Biochemist: One lysine stands out at this site, the only loop residue on an otherwise helical surface. It belongs to an anti-sigma factor antagonist from unclassified Candidatus Omnitrophota, possibly a single domain, and the binder is a 68-residue minibinder.

The target sequence is: MEAKLFEQDGVTILQVTGEINISTSPDLRKVFEKNAGKKLVVDLAKVNYIDSSGLATLVEMLKKMKSQGGSLGLAGMSEKVKSLFEITKLDKLFLVYNTQAEAVSRAK

The starting binder is: NNFFKSEGEEEEESEEERREMLEVIREIIEIVRKNIKELRKSGKNKKKLKLLERFLRGFEKDEKELQQ

Modelled complex:
Amino acid sequence: MEAKLFEQDGVTILQVTGEINISTSPDLRKVFEKNAGKKLVVDLAKVNYIDSSGLATLVEMLKKMKSQGGSLGLAGMSEKVKSLFEITKLDKLFLVYNTQAEAVSRAK
Amino acid sequence: NNFFKSEGEEEEESEEERREMLEVIREIIEIVRKNIKELRKSGKNKKKLKLLERFLRGFEKDEKELQQ
Repeated sequence: MEAKLFEQDGVTILQVTGEINISTSPDLRKVFEKNAGKKLVVDLAKVNYIDSSGLATLVEMLKKMKSQGGSLGLAGMSEKVKSLFEITKLDKLFLVYNTQAEAVSRAK
Repeated sequence: NNFFKSEGEEEEESEEERREMLEVIREIIEIVRKNIKELRKSGKNKKKLKLLERFLRGFEKDEKELQQ
């Protein structure tokens, strides 16, 4: 898993490449903790797989971000990943955007 | 009296993280079980049902490990 962090128009973007799973969760936690209290959007456009542990990590981080005054949105999901969030109904917990650009415009 | 607060703080954070994750996973399990029940009743999309059942087993495994 690779992750790139940058800011655009007051929104912090975390672009993730690869899989989100149990082995990558500690690295994701560290990034979220360093950016707690911010408006954070996770760009999933280059993520091709998420397992149960990965989903749970994203939900946990959402709750932590909100508790510290921040927010966590999801952008750019592939149809496969989007279907997974929809099937589990976990998409209802997040702010979901079609693209990174939409997320930046609306998360402000 | 004065002691190893940094060690105690790391252990408390790890235990707090465990409890928080356990709570999250239990919430997810409840949501997923309701969805499985609905999909079984409808009889629709058996492929989605099998995928969802696989994820439930993953969440349940994680729950069991965190309860210890």

How do they meet?

Structural biologist: The binder's second and third helices cover a hydrophobic patch that includes target Leu55, Val59, Leu84, Ile87 and Leu90. Around it lie target Ser52, Ser53, Glu60, Lys63, Lys64 and that loop residue, Lys89. All structures and binding changes here are computed, and none is measured.

Biochemist: Each step mutates the binder and is compared with the running best. What comes of Val24Asp with Leu51Asn?

Structural biologist: The modelled interaction gets much weaker, and no reliable pose emerges. Val24, in the second helix, rests against target Val59, Glu60 and Lys63, while Leu51, in the third, grazes target Ile87. Burying a carboxylate beside Glu60 is probably costly, though either mutation could contribute.

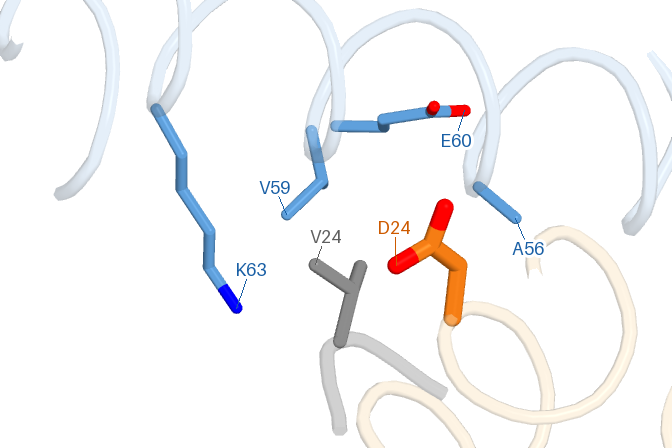
Val24Asp beside target Ala56, Val59, Glu60 and Lys63, with the old side chain gray, the new one orange and target residues blue. Throughout, dashed lines are the polar contacts of just the one model drawn; the discussion ignores those that don't recur across predictions.

Biochemist: What about Glu17Arg with Leu52Phe?

Structural biologist: The predicted interaction weakens. Arg17 escapes the like charge of target Glu33 and pairs with Glu60, but approaches the positive Arg29 and Lys64. Phe52 keeps target Ile87 and loses Thr88. The pose also shifts, breaking binder Glu27's salt bridge to target Lys63.

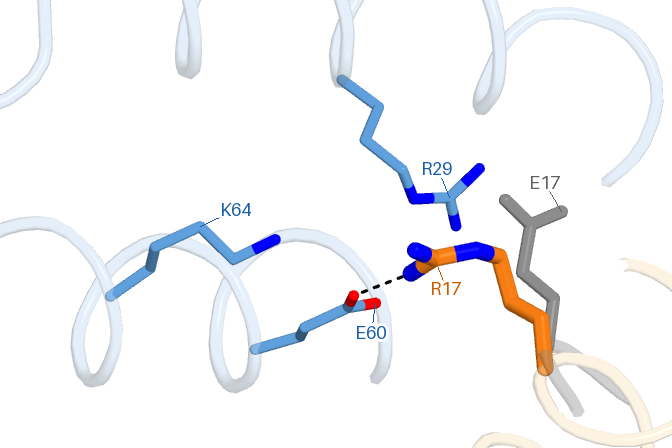
Glu17Arg near target Arg29, Glu60 and Lys64, with the old binder laid onto the new pose.

Biochemist: And Val24Ala with Leu52Met?

Structural biologist: Modelled binding is far weaker, with no dependable pose. Alanine may leave a hollow against target Val59, and flexible methionine may fit target Ile87 and Thr88 less snugly than leucine.

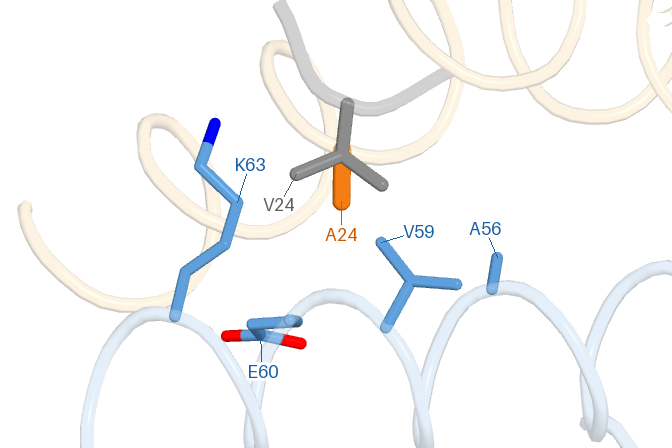
Val24Ala with target Ala56, Val59, Glu60 and Lys63.

Biochemist: How does Phe59Met with Asp62Pro fare?

Structural biologist: It weakens the modelled interaction, and the binder's placement is uncertain. The mutations remove a ring lying on target Ser52 and Leu55 and a hydrogen bond to target Ser53. Proline may also distort the third helix.

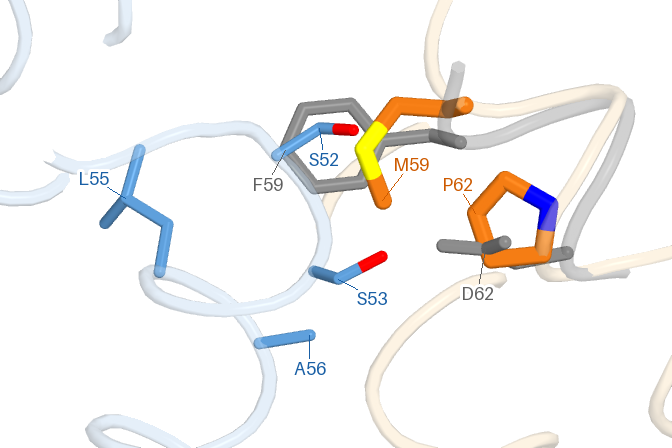
Phe59Met and Asp62Pro with target Ser52, Ser53, Leu55 and Ala56.

Biochemist: What happens with Glu17Asp and Ile31Ala?

Structural biologist: The computed interaction gets weaker. Asp17 gains a salt bridge to target Lys64 but sits near both Glu33 and Glu60. Ala31 no longer reaches target Lys89, and binder Ile28 loses target Leu90, so thinner packing is a plausible cause.

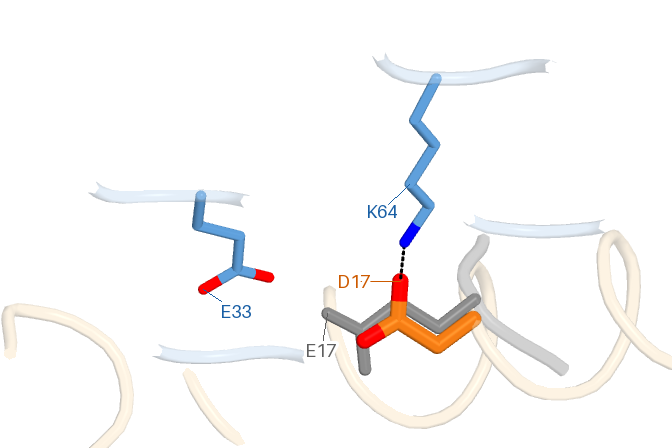
Glu17Asp with target Glu33 and Lys64.

Biochemist: What do Leu39Tyr and Asp62Met do?

Structural biologist: They strengthen the modelled interaction, and this becomes the running best. Met62 trades a hydrogen bond to target Ser53 for packing on Ser53 and Ala56, small residues that leave room for a long nonpolar chain. Tyr39 brushes target Ile87, where leucine had no steady contact, and binder Phe55 gains a backbone hydrogen bond to target Ser52. Neither mutation can take sole credit.

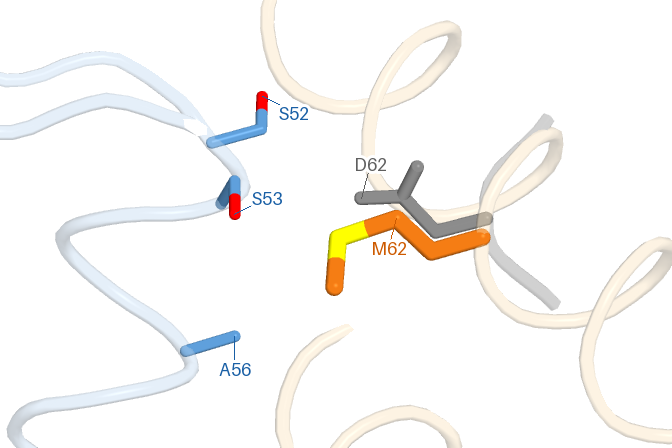
Asp62Met with target Ser52, Ser53 and Ala56.

Biochemist: From there, how about Tyr39Phe with Leu51Phe?

Structural biologist: Predicted binding weakens. Position 39 still only skims target Ile87, while Phe51 adds Ile87 to leucine's contact with target Leu84. However, binder Val24 loses target Lys63, and Met62 moves from target Ala56 to Ser52. The bulkier ring may disturb the fit elsewhere.

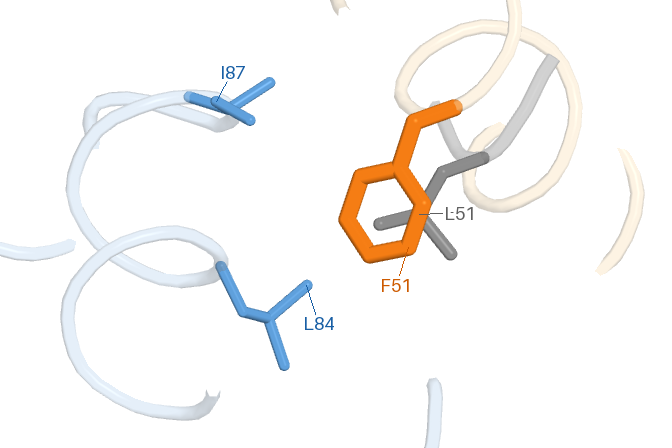
Leu51Phe with target Leu84 and Ile87.

Biochemist: And Ile28Val with Gly58Val?

Structural biologist: The modelled interaction gets much weaker, leaving no trustworthy pose. Ile28 sits among target Ala56, Val59 and Leu90, and Gly58 lies just off target Ser52. Shortening the former may open a gap, while enlarging the latter may push the partners apart.

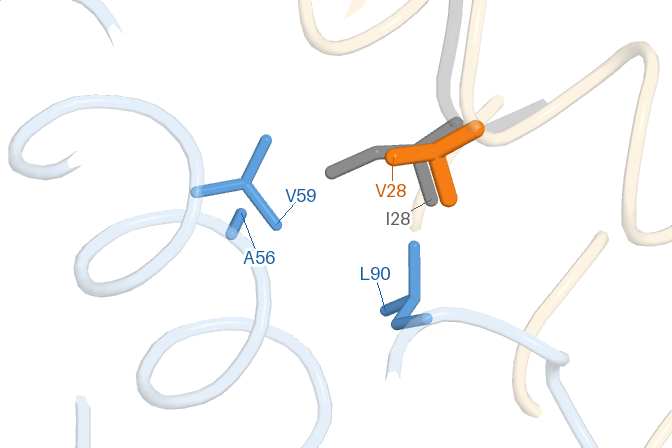
Ile28Val with target Ala56, Val59 and Leu90.

Biochemist: What is the outcome of Val24Thr with Phe55Leu?

Structural biologist: The modelled interaction gets stronger, and both mutations join the running best. Thr24 keeps valine's packing on target Val59 and Glu60 and adds a hydrogen bond to Lys63. Unlike aspartate or alanine, it preserves valine's shape, which may be what this spot needs. Binder Leu55 gives up the ring's packing around target Asp51 and Leu84, meets Ile87 and keeps the backbone hydrogen bond to Ser52.

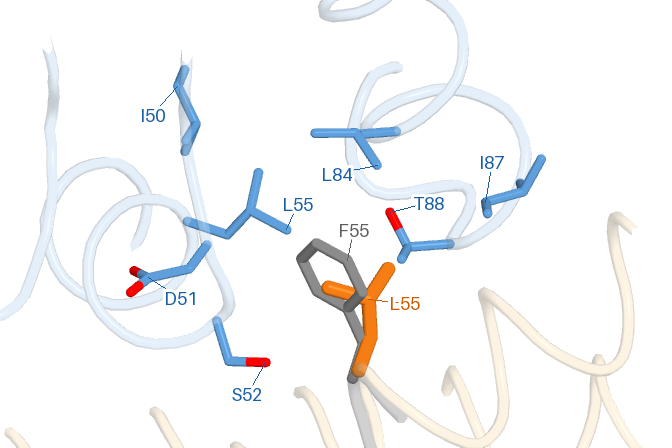
Phe55Leu with target Ile50, Asp51, Ser52, Leu55, Leu84, Ile87 and Thr88.

Biochemist: What about Glu20His with Asn35Ser?

Structural biologist: Predicted binding strengthens, so these are carried forward too. Glu20 pairs with target Lys64 but sits close to the like-charged Glu60. Histidine packs on both and hydrogen-bonds to Glu60, probably relieving repulsion. Ser35 retains asparagine's hydrogen bond to the backbone of target Ile87 and its packing on Lys89. Binder Glu23 also gains a salt bridge to target Lys63, and Ile31 settles against target Lys89 and Leu90.

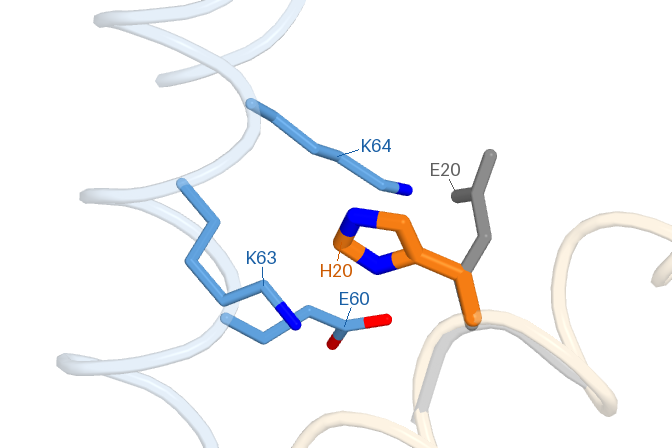
Glu20His with target Glu60, Lys63 and Lys64.

Biochemist: How do Glu27Gly and Glu38Met compare?

Structural biologist: The result is a weaker modelled interaction. Glu27's salt bridge to target Lys63 disappears, and Glu38's bridge to target Lys89 becomes simple packing. Binder Ile31 also loses target Leu90. Lost charge pairing may matter, as may glycine loosening the second helix.

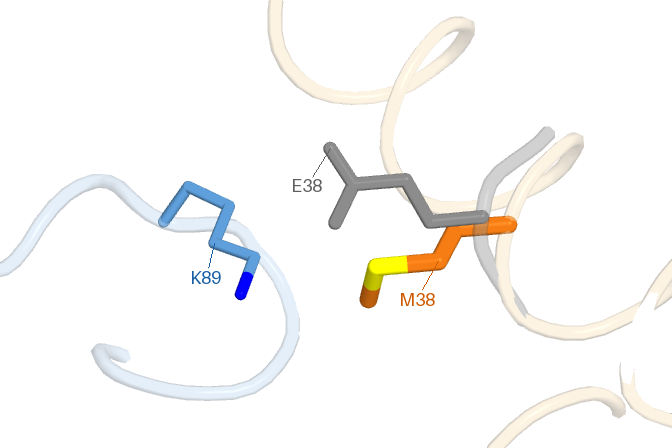
Glu38Met with target Lys89.

Biochemist: And Ile31Leu with Leu51Ile?

Structural biologist: The modelled interaction stays about the same, and the running best stands. Ile31 nestles against target Lys89, Leu90 and Leu93, whereas leucine only grazes Thr88, Lys89 and Leu90. Ile51 keeps target Ile87 but loses Leu84. A new hydrogen bond from binder Thr24 to target Glu60 may partly compensate.

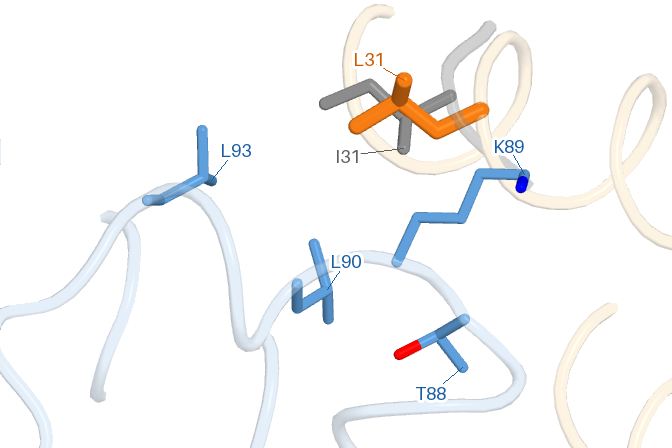
Ile31Leu with target Thr88, Lys89, Leu90 and Leu93.

Biochemist: What comes of Glu11Gln with Ser35Asp?

Structural biologist: Computed binding is far weaker. Position 11, in a loop, has no steady target contact either way. Asp35 gains a salt bridge to target Lys89 but loses the hydrogen bond to Ile87's backbone, perhaps because a carboxylate cannot donate one. Binder Glu23 and Thr24 also lose contacts with target Lys63, and Ile31 with Lys89.

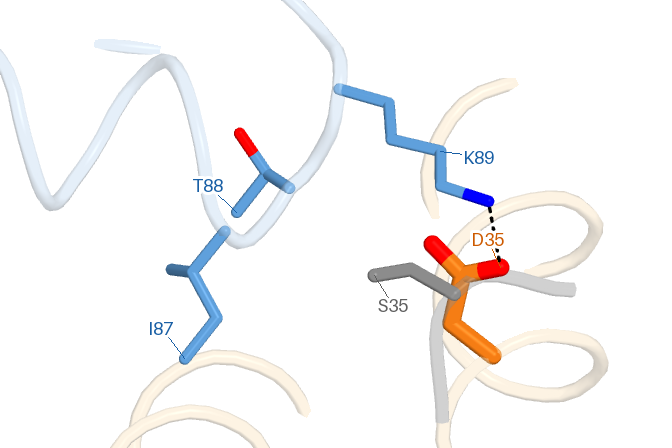
Ser35Asp with target Ile87, Thr88 and Lys89.

Biochemist: What do Asn1His and Phe3Met do?

Structural biologist: They leave the modelled interaction essentially unchanged and are not kept. Both lie at the binder's N-terminus, with no steady target contact before or after. Binder His20 loses its packing on target Glu60, at no evident cost.

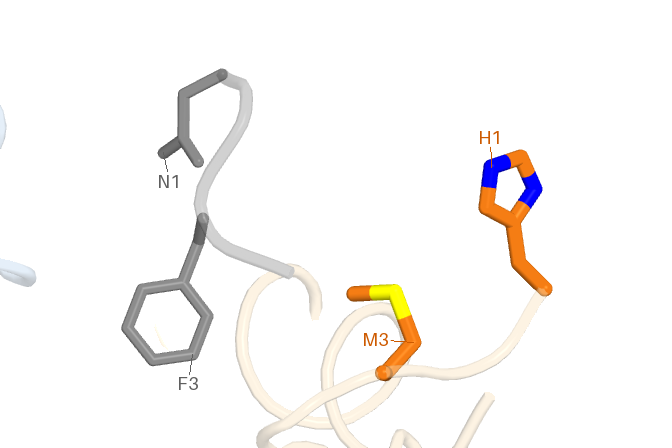
Phe3Met and Asn1His, with the old binder laid onto the new pose and no target residue close enough to draw.

Biochemist: How about Ile31Leu with Leu52Met?

Structural biologist: The predicted interaction gets weaker. Leu31 again makes only glancing contact, and Met52 loses target Thr88. Binder Ser35's hydrogen bond and Tyr39's packing at target Ile87 both go. Since Ile31Leu is tolerated alongside Leu51Ile, suspicion falls on Met52, though it is not isolated.

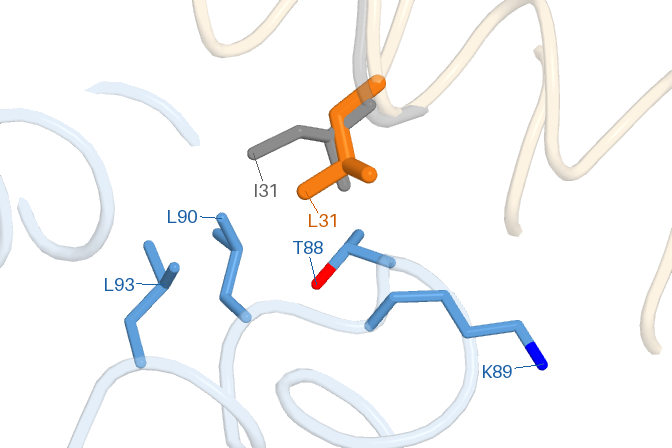
Ile31Leu with target Thr88, Lys89, Leu90 and Leu93.

Biochemist: And Phe3Met with Glu27Met?

Structural biologist: Modelled binding holds roughly level, so the running best stays. Met3 remains off the interface. Met27 exchanges the salt bridge to target Lys63 for light contact with Val59, Lys63 and Leu93, while binder Thr24 gains a hydrogen bond to target Glu60. That bridge therefore seems dispensable, and the earlier loss with glycine may reflect helix flexibility or the accompanying Glu38Met.

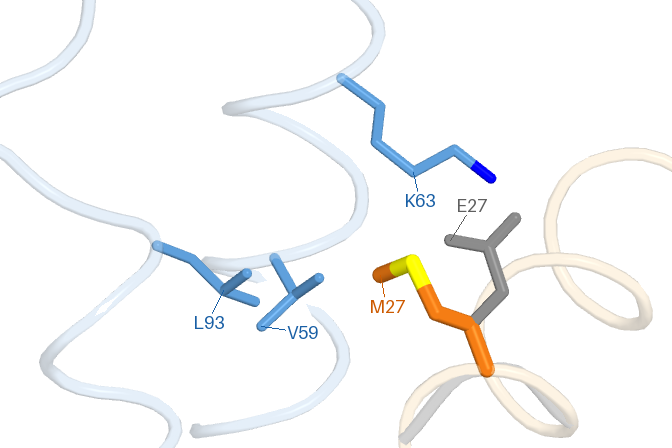
Glu27Met with target Val59, Lys63 and Leu93.

Biochemist: What happens with Glu11Gln and Phe59Tyr?

Structural biologist: The modelled interaction gets much weaker. Tyr59 hydrogen-bonds to the backbone of target Ser52 but loses target Leu55. Binder Thr24, Val32 and Ser35 also lose contacts with target Lys63, Thr88 and Ile87, respectively. Accommodating the hydroxyl may unseat the binder. Gln11 has no steady contact, but it appears in both this large loss and the one with Asp35, so it cannot be cleared.

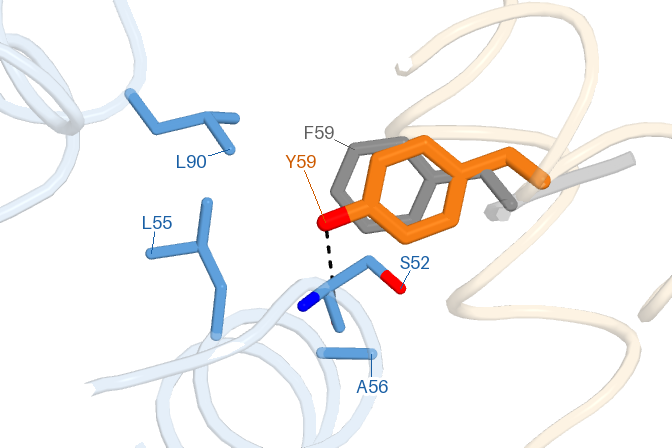
Phe59Tyr with target Ser52, Leu55, Ala56 and Leu90.

Biochemist: Which design is best overall?

Structural biologist: The one carrying Glu20His, Val24Thr, Asn35Ser, Leu39Tyr, Phe55Leu and Asp62Met. Its predicted interaction is much stronger than the starting binder's, and its interface is modelled with confidence.

Its sequence is: NNFFKSEGEEEEESEEERRHMLETIREIIEIVRKSIKEYRKSGKNKKKLKLLERLLRGFEKMEKELQQ

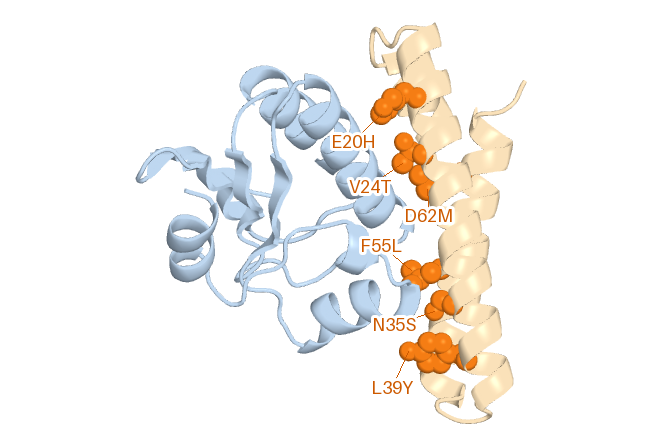
The whole final complex, with the target pale blue, the binder pale orange and side chains that differ from the start as orange spheres.

Biochemist: So what does this target want from a binder?

Structural biologist: The mutations come in pairs, so single-position preferences are inferences. The predictions favor a closely fitted nonpolar core: binder Ile28 on target Ala56, Val59 and Leu90, Ile31 by the Lys89 loop, and leucines at 51 and 52 around target Ile87, with Tyr39 alongside. Binder Leu55 and Phe59 cover target Ser52 and Leu55, and Met62 lies over target Ser53 and Ala56.

At the edges, they favor histidine at binder position 20 facing target Glu60, a small branched threonine at 24 reaching target Lys63, and a hydrogen-bond donor such as serine at 35 for the backbone of target Ile87. Binder glutamates 23, 27 and 38 complement target Lys63 and Lys89, although methionine is tolerated at 27.

The predictions argue against shrinking binder positions 24, 28 or 31, placing aspartate at 24 or 35, enlarging 51 or 58, replacing Leu52 or Phe59, and introducing proline or glycine into the contacting helices. They give no reason to chase an extra salt bridge or hydrogen bond at the expense of the surrounding packing.